The target is a DUF192 domain-containing protein from Sphingobium.

Target sequence: MRILPLLPLAAALALSACKATPPPQNEGADAGGNSAGAVVTTSVPLRITTTGGIQTLSMELAITEEEQEKGLMNRPPLPQGRGMLFPFSLPHIASFWMKNTPAPLDLLFVRPDGTVAAVLHGKPNDLTPLSAGEPVSAVVEIGAGEAERMGIAPKDRIEWGDCSGGRRQPGDPLNPFAFCPAG

Starting binder sequence: SVEEEFEEFLESLSGEEREEFLEFFEENLGNFSFPGFGLAETDEEKEIIQKHHLKIMKDRFLEMLKRRQ

Predicted structure:
């Protein structure tokens, strides 16, 4: 379908890719957190394989459109080892800004093969968009300086959730509770 | 404006490249997301997002052309 003749250019350029992901379920995120209370039901362990070893973090999931729009807006700085994970059901070129986000952040853009495409820095309340400029399957937000502290760099490998069930099939929609790439 | 930038870019292309860009543009529009777009409150904020997507689109198209050589 030719979109340009049917839509204003501005509207076409602002269209969001489909972000529909499965509703939150009690899968790998809930297994370790039931004793800790309701907040932990939306968290997953995330593992990053760096040249210096494996780093493990605890990620709050932002799954719904509303959760992903809000992100970390109006929140205090993240504790060490904590972050927010923005999974996408299908790869797309994702862009973020720091509108209403007073906590400075490091942003990790994760390729469909599980490698880090880019490590970018979010300044408090800065409206300058941040993007890897290529399709990604997720974005990870952690406290500013945490990527350097943990030795996280482009090409490092990321997985989250329970990977004992094996590798995801190519082309399948991403399960927001587990990402177990083949690479 | 984003419209002016788009038209200026089209004018910088050959006729064949222009047709290719329009096809590339249509094929790739669905591949962008900006989760906070619904919270853009002003025309300036919306234009920031629109120009950002246009810039990525132009950059990817030009890189595609360079790789053909």
């Amino acid at each position: 379908m030719r979109i340009l003749p049917l839509l204003p250019l501005a509207a076409a350029l602002a269209l969001s890719a489909c972000k529909a992901t499965p509703p939150p379920q009690n899968e790998g995120a809930d297994a370790g957190g039931n004793s800790a209370g309701a907040v932990v039901t939306t968290s997953v362990p995330l593992r990053i394989t760096t040249t210096g070893g494996i780093q493990t973090l605890s990620m709050e999931l932002a799954i719904t459109e509303e959760e992903q729009e809000k992100g970390l807006m109006n929140r205090p700085p993240l504790p060490q080892g904590r972050g927010m994970l923005f999974p996408f059901s299908l790869p797309h070129i994702a862009s973020f800004w720091m509108k209403n986000t007073p906590a400075p952040l490091d942003l990790l853009f994760v390729r469909p093969d599980g490698t880090v495409a880019a490590v970018l820095h979010g300044k408090p309340n800065d409206l300058t968009p941040l993007s890897a400029g290529e399709p990604v399957s997720a974005v990870v937000e952690i406290g500013a300086g945490e990527a350097e502290r943990m030795g996280i760099a482009p090409k490092d490998r990321i997985e989250w959730g329970d990977c004992s069930g094996g590798r995801r099939q190519p082309g399948d929609p991403l399960n927001p509770f587990a990402f177990c790439p083949a690479g | 404006s984003v419209e002016e930038e788009f038209e200026e870019f089209l004018e910088s292309l050959s006729g064949e490249e222009r047709e290719e860009f329009l096809e590339f543009f249509e094929e790739n529009l669905g591949n962008f997301s900006f989760p906070g777009f619904g919270l853009a409150e002003t025309d300036e904020e919306k234009e920031i997002i629109q120009k950002h997507h246009l810039k990525i689109m132009k950059d990817r198209f030009l890189e595609m052309l360079k790789r053909r050589q």

Every structure and every effect on binding described here comes from computation, not from experiment.

Trial 1. What happens on changing glutamate 26 to asparagine, in the binder's second helix?

Result: Predicted affinity is about the same, and the starting design remains the working design. Glu26 packs against the target's Arg2 and forms a salt bridge with it, while the shorter, neutral Asn26 only grazes Leu4 and Pro5. The charge pair seems dispensable.

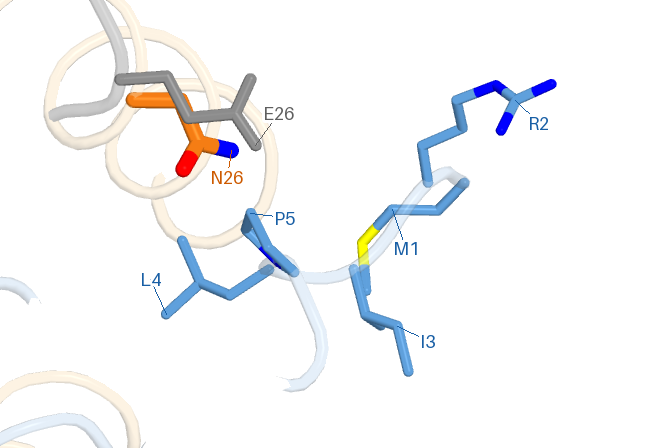
Glutamate 26 to asparagine near the target's Arg2, Leu4 and Pro5, with the old side chain gray, the new one orange and target residues blue. The close-ups each come from a single predicted structure, whose polar contacts are dashed; the text follows the consensus of the predictions, so the two can differ.

Trial 2. What is the effect of phenylalanine 32 to leucine, in the binder's strand?

Result: The edit is predicted to be helpful and joins the working design. Both side chains rest against the target's Ile93, and a backbone hydrogen bond to its Ala17 is missing from the new model. Leucine may fit better beside the branched isoleucine, but the contacts do not explain the gain.

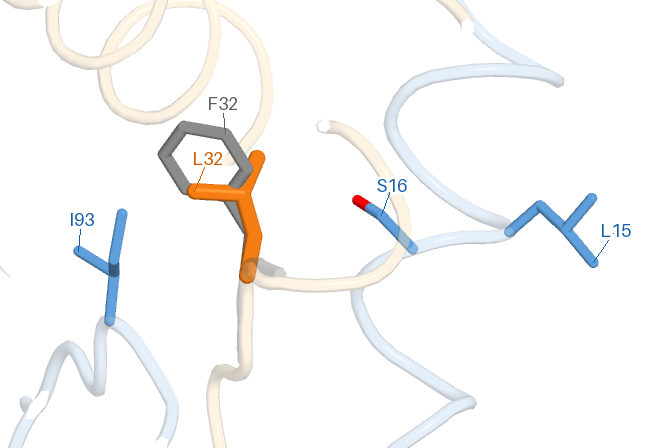
Phenylalanine 32 to leucine, with the target's Leu15, Ser16 and Ile93.

Trial 3. How does isoleucine 49 to valine, in the binder's third helix, fare?

Result: It is predicted to be harmless, but is not kept. Valine is one carbon smaller and still lies against the target's Trp97, so either branched hydrophobic residue appears to suffice.

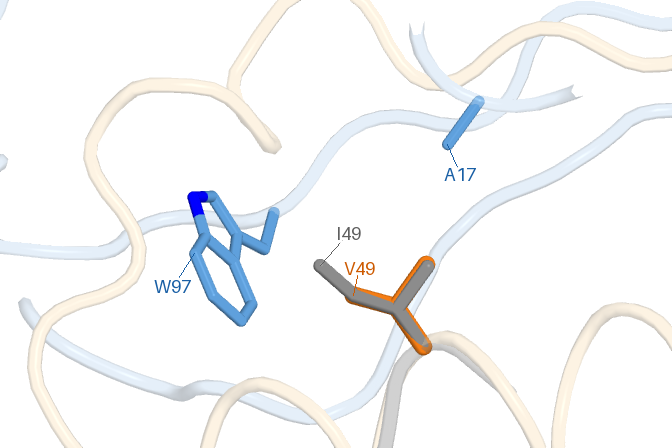
Isoleucine 49 to valine, with the target's Ala17 and Trp97.

Trial 4. Farther along that helix, what does arginine 60 to tyrosine do?

Result: Predicted affinity is lower, so arginine stays. Arg60 leans on the target's Ile93 and hydrogen-bonds to the backbone of Gly133. Tyrosine keeps the packing but loses the bond, probably because its rigid ring cannot place a donor where the long, flexible arginine can.

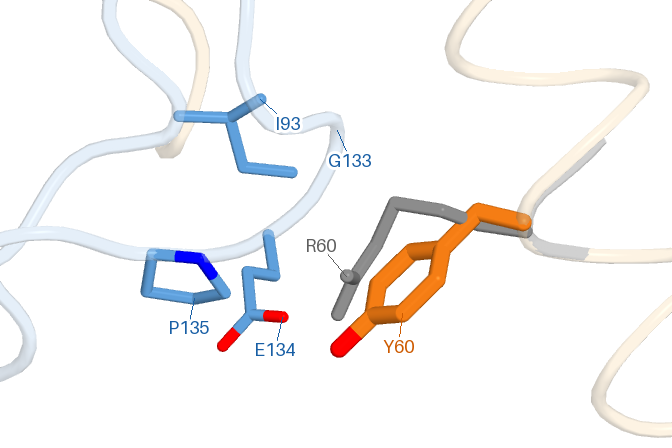
Arginine 60 to tyrosine, with the target's Ile93, Gly133, Glu134 and Pro135.

Trial 5. What follows from proline 35 to isoleucine together with phenylalanine 37 to histidine, in the loop after the binder's strand?

Result: Predicted affinity is higher, and both edits enter the working design. Pro35 touches the target's Gln68 and Phe96. Ile35 keeps these, adds Phe88 and Ala94, and makes a backbone hydrogen bond with Ser95, plausibly using the amide hydrogen that proline lacks.

Phe37 lies against the target's Ala14, Ala17 and Cys18. His37 sits elsewhere, against Gly71, Met73 and Thr101, hydrogen-bonding to Thr101 and Glu141 and, through its backbone, to Trp97. The binder's Gly36 and Gly38 gain backbone bonds to Trp97, and Gly38 also to Glu69, though Leu39 leaves the target's Met73. The loop seems to seat more fully, but this trial cannot divide the credit between the edits.

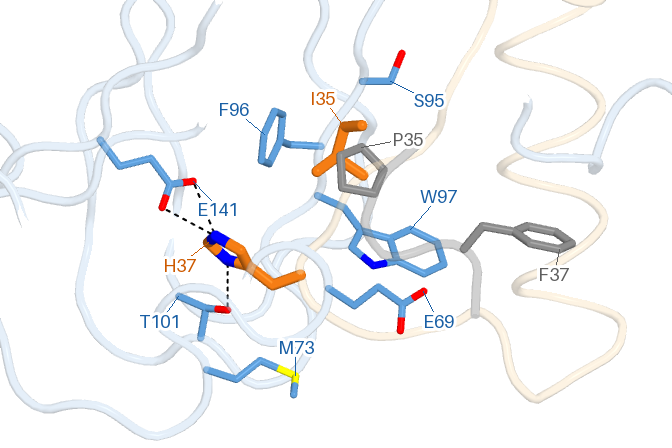
Proline 35 to isoleucine and phenylalanine 37 to histidine, with the old binder laid onto the new pose and the target's Ser95, Phe96, Trp97, Thr101 and Glu141.

Trial 6. What if the only edit is histidine 37 to phenylalanine?

Result: The reversal is predicted to be harmful, and histidine is retained. Phe37 returns to the target's Ala14, Ala17 and Cys18, giving up the bonds to Trp97, Thr101 and Glu141. The binder's Gly36 and Gly38 lose backbone bonds too. Histidine therefore contributes when Ile35 is present, probably because its ring nitrogens can satisfy polar partners that phenylalanine cannot.

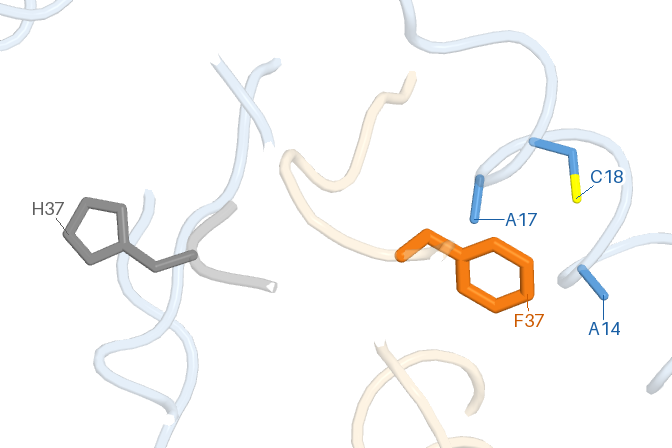
Histidine 37 to phenylalanine, with the old binder laid onto the new pose and the target's Ala14, Ala17 and Cys18.

Trial 7. In the second helix, what comes of glutamate 26 to aspartate with leucine 29 to phenylalanine?

Result: Predicted affinity hardly moves, and neither edit is kept. The shorter Asp26 loses the salt bridge to the target's Arg2. Phe29 keeps leucine's contacts with Ala12 and Leu13 and also reaches Ser16. The effects could offset each other, though trial 1 suggests the bridge counts for little.

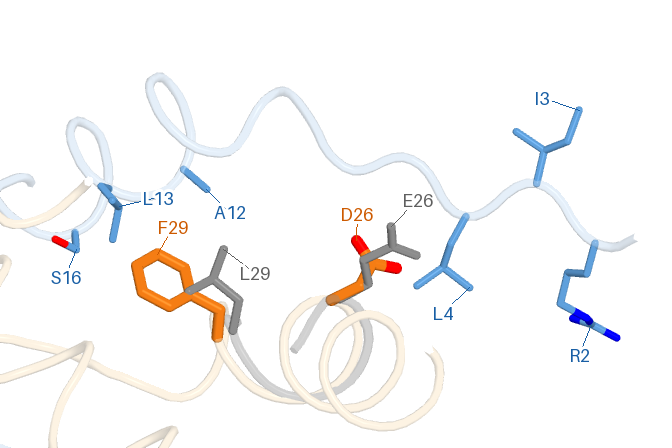
Glutamate 26 to aspartate and leucine 29 to phenylalanine, with the target's Arg2, Ala12, Leu13 and Ser16.

Trial 8. How does the design respond to phenylalanine 34 to tyrosine, in its strand?

Result: Predicted affinity is much lower, and the edit is dropped. Phe34 nestles among the target's Ser95, Phe96, Trp97 and Pro129, whereas Tyr34 leaves them for Ala20. The binder's Ser33 and His37 also lose their backbone pairing with Ser95 and Trp97. The largely nonpolar site probably has no room or partner for a hydroxyl, and displacing the ring appears to unsettle its neighbors.

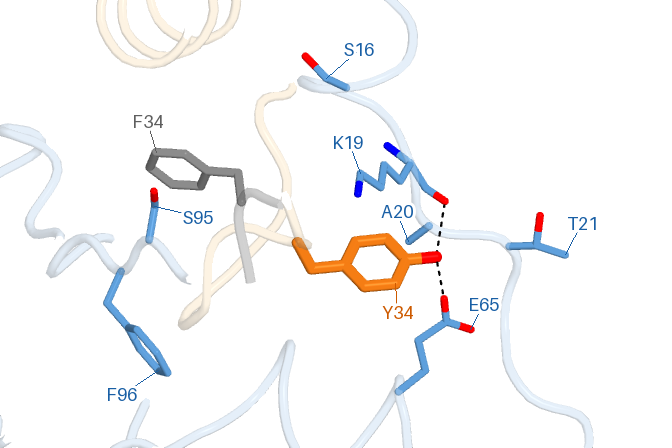
Phenylalanine 34 to tyrosine, with the target's Ala20, Ser95 and Phe96.

Trial 9. What about valine 2 to proline, in the first helix, with glutamate 41 to methionine, in the loop?

Result: Together they are predicted to be harmful, and both are discarded. Val2 only brushes the target's Leu13, and Pro2 has no consistent contact. Glu41 forms a salt bridge with the target's Lys99, which the uncharged Met41 scarcely reaches, and contacts shift along the binder's strand and loop. The lost bridge is a plausible cause, but neither edit is tested alone.

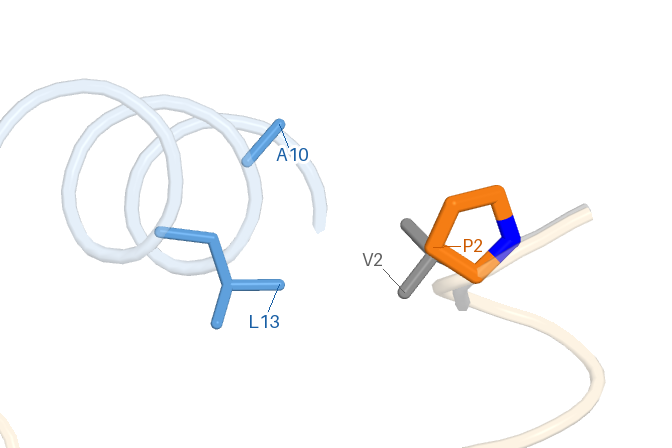
Valine 2 to proline, with the target's Ala10 and Leu13.

Trial 10. What does leucine 39 to valine do in the same loop?

Result: Predicted affinity is essentially unchanged, so leucine stays. Both residues lie against the target's Glu69 and hydrogen-bond to Lys99 through their backbone, which may be why side-chain length matters little.

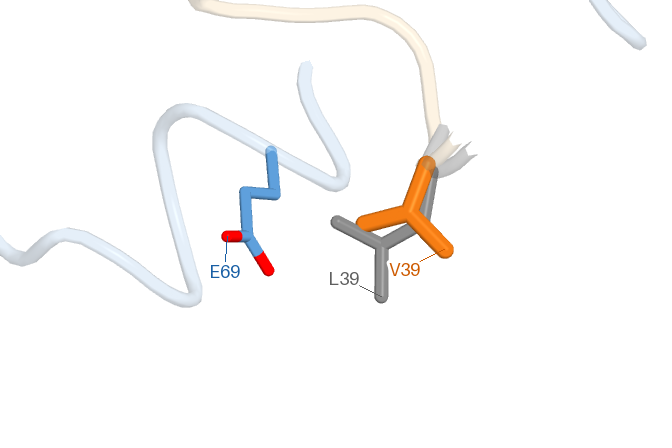
Leucine 39 to valine, with the target's Glu69.

Trial 11. What is the effect of glutamate 23 to arginine, in the second helix?

Result: The edit is predicted to be harmless and is not carried forward. Glu23 makes only glancing contact with the target's Arg2, and Arg23 puts a like charge near it. At this edge of the interface, flexible side chains and water may soften the repulsion.

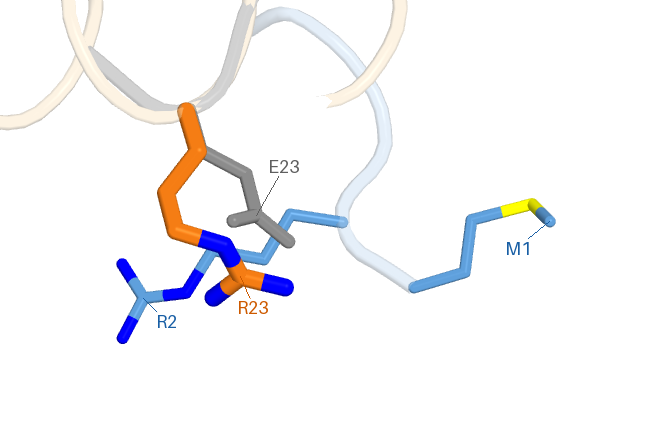
Glutamate 23 to arginine, with the target's Met1 and Arg2.

Trial 12. How does valine 2 to threonine fare?

Result: There is no clear change in predicted affinity, and valine remains. The similarly shaped but more polar threonine skims the target's Leu13 just as valine does, suggesting a peripheral position.

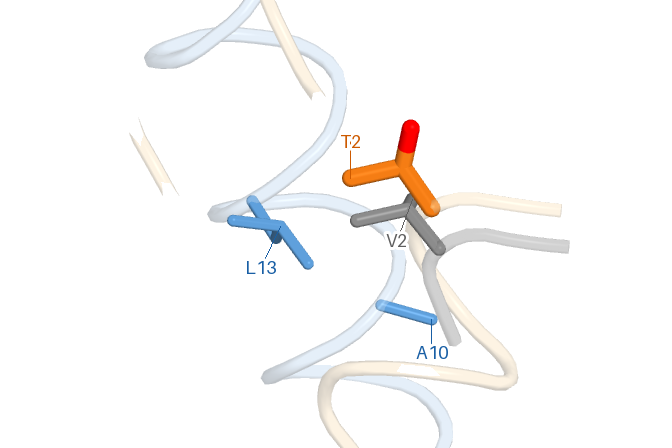
Valine 2 to threonine, with the target's Ala10 and Leu13.

Trial 13. What happens with glycine 30 to serine, late in the second helix?

Result: Predicted affinity holds level, leaving the working design as it is. Gly30 has only a faint contact with the target's Ala17 and Ser30 has no steady one, so little seems to be at stake.

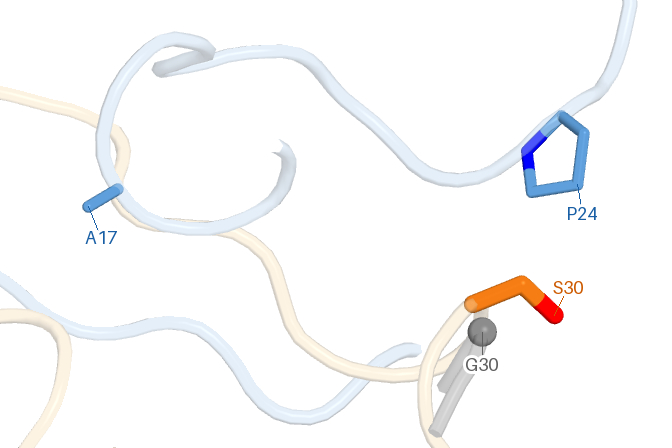
Glycine 30 to serine, with the target's Ala17 and Pro24.

Trial 14. What follows from glycine 30 to methionine with histidine 37 to leucine?

Result: Predicted affinity is lower, and neither edit is adopted. Met30, like serine, finds no lasting contact. Leu37 abandons the target's Trp97, Thr101 and Glu141 and merely grazes Ala14 and Ala17, while the binder's Gly36 and Gly38 lose backbone bonds. The resemblance to trial 6 points toward the nonpolar residue at 37, though methionine may contribute.

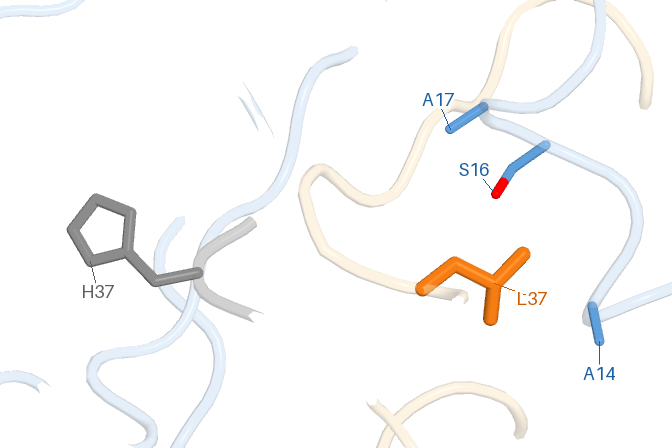
Histidine 37 to leucine, with the old binder laid onto the new pose and the target's Ala14, Ser16 and Ala17.

Trial 15. What comes of isoleucine 35 to tyrosine with histidine 37 to asparagine?

Result: The pair is predicted to be harmful and is set aside. Tyr35 keeps isoleucine's contacts and adds a hydrogen bond to the backbone of the target's Thr21. Asn37 still bonds to Trp97 and Glu141 and gains Leu72's backbone, but loses the packing on Gly71 and Met73 and the bond to Thr101. Asparagine may fill the site less well, or tyrosine may be too bulky; the trial cannot tell which.

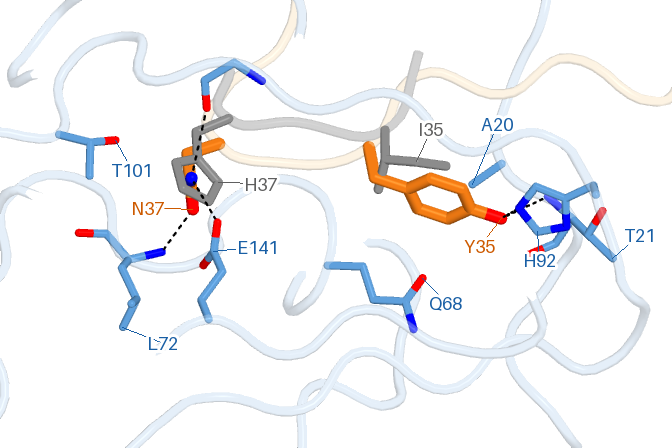
Isoleucine 35 to tyrosine and histidine 37 to asparagine, with the target's Thr21, Leu72, Trp97, Thr101 and Glu141.

The best design is the one from trial 5, carrying Leu32, Ile35 and His37. Its predicted affinity is much higher than the starting design's, and its interface is modelled with confidence.

Final binder sequence: SVEEEFEEFLESLSGEEREEFLEFFEENLGNLSFIGHGLAETDEEKEIIQKHHLKIMKDRFLEMLKRRQ

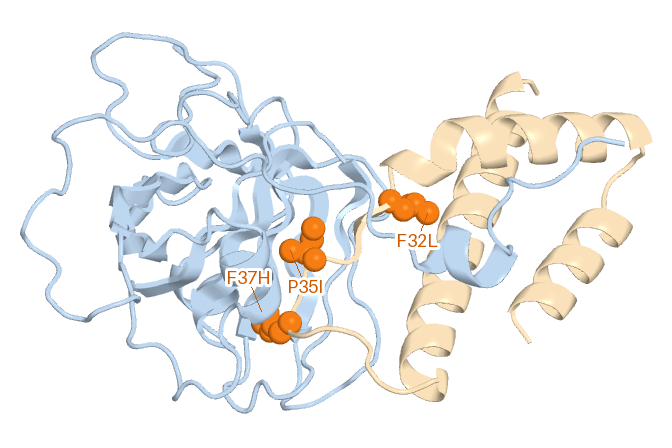
The final complex, with the target pale blue, the binder pale orange and the side chains that differ from the start as orange spheres.

The predictions favor a binder whose strand and following loop pair, backbone to backbone, with the target from Ile93 to Trp97. Along that stretch they prefer leucine at 32 against Ile93, phenylalanine at 34 beside Phe96 and Trp97, and histidine at 37, a polar ring that reaches Thr101 and Glu141. Isoleucine at 35 supplies hydrophobic packing and a backbone donor, though it is never tested alone. Arginine at 60 is favored, apparently for its bond to the target's Gly133, and glutamate at 41, opposite Lys99, is prudent to keep.

Binder positions 2, 23, 26, 30, 39 and 49 tolerate some changes with no predicted gain. The predictions argue against tyrosine at 60, nonpolar replacements at 37, the pairing of Tyr35 with Asn37 and, most strongly, a hydroxyl on the ring at 34.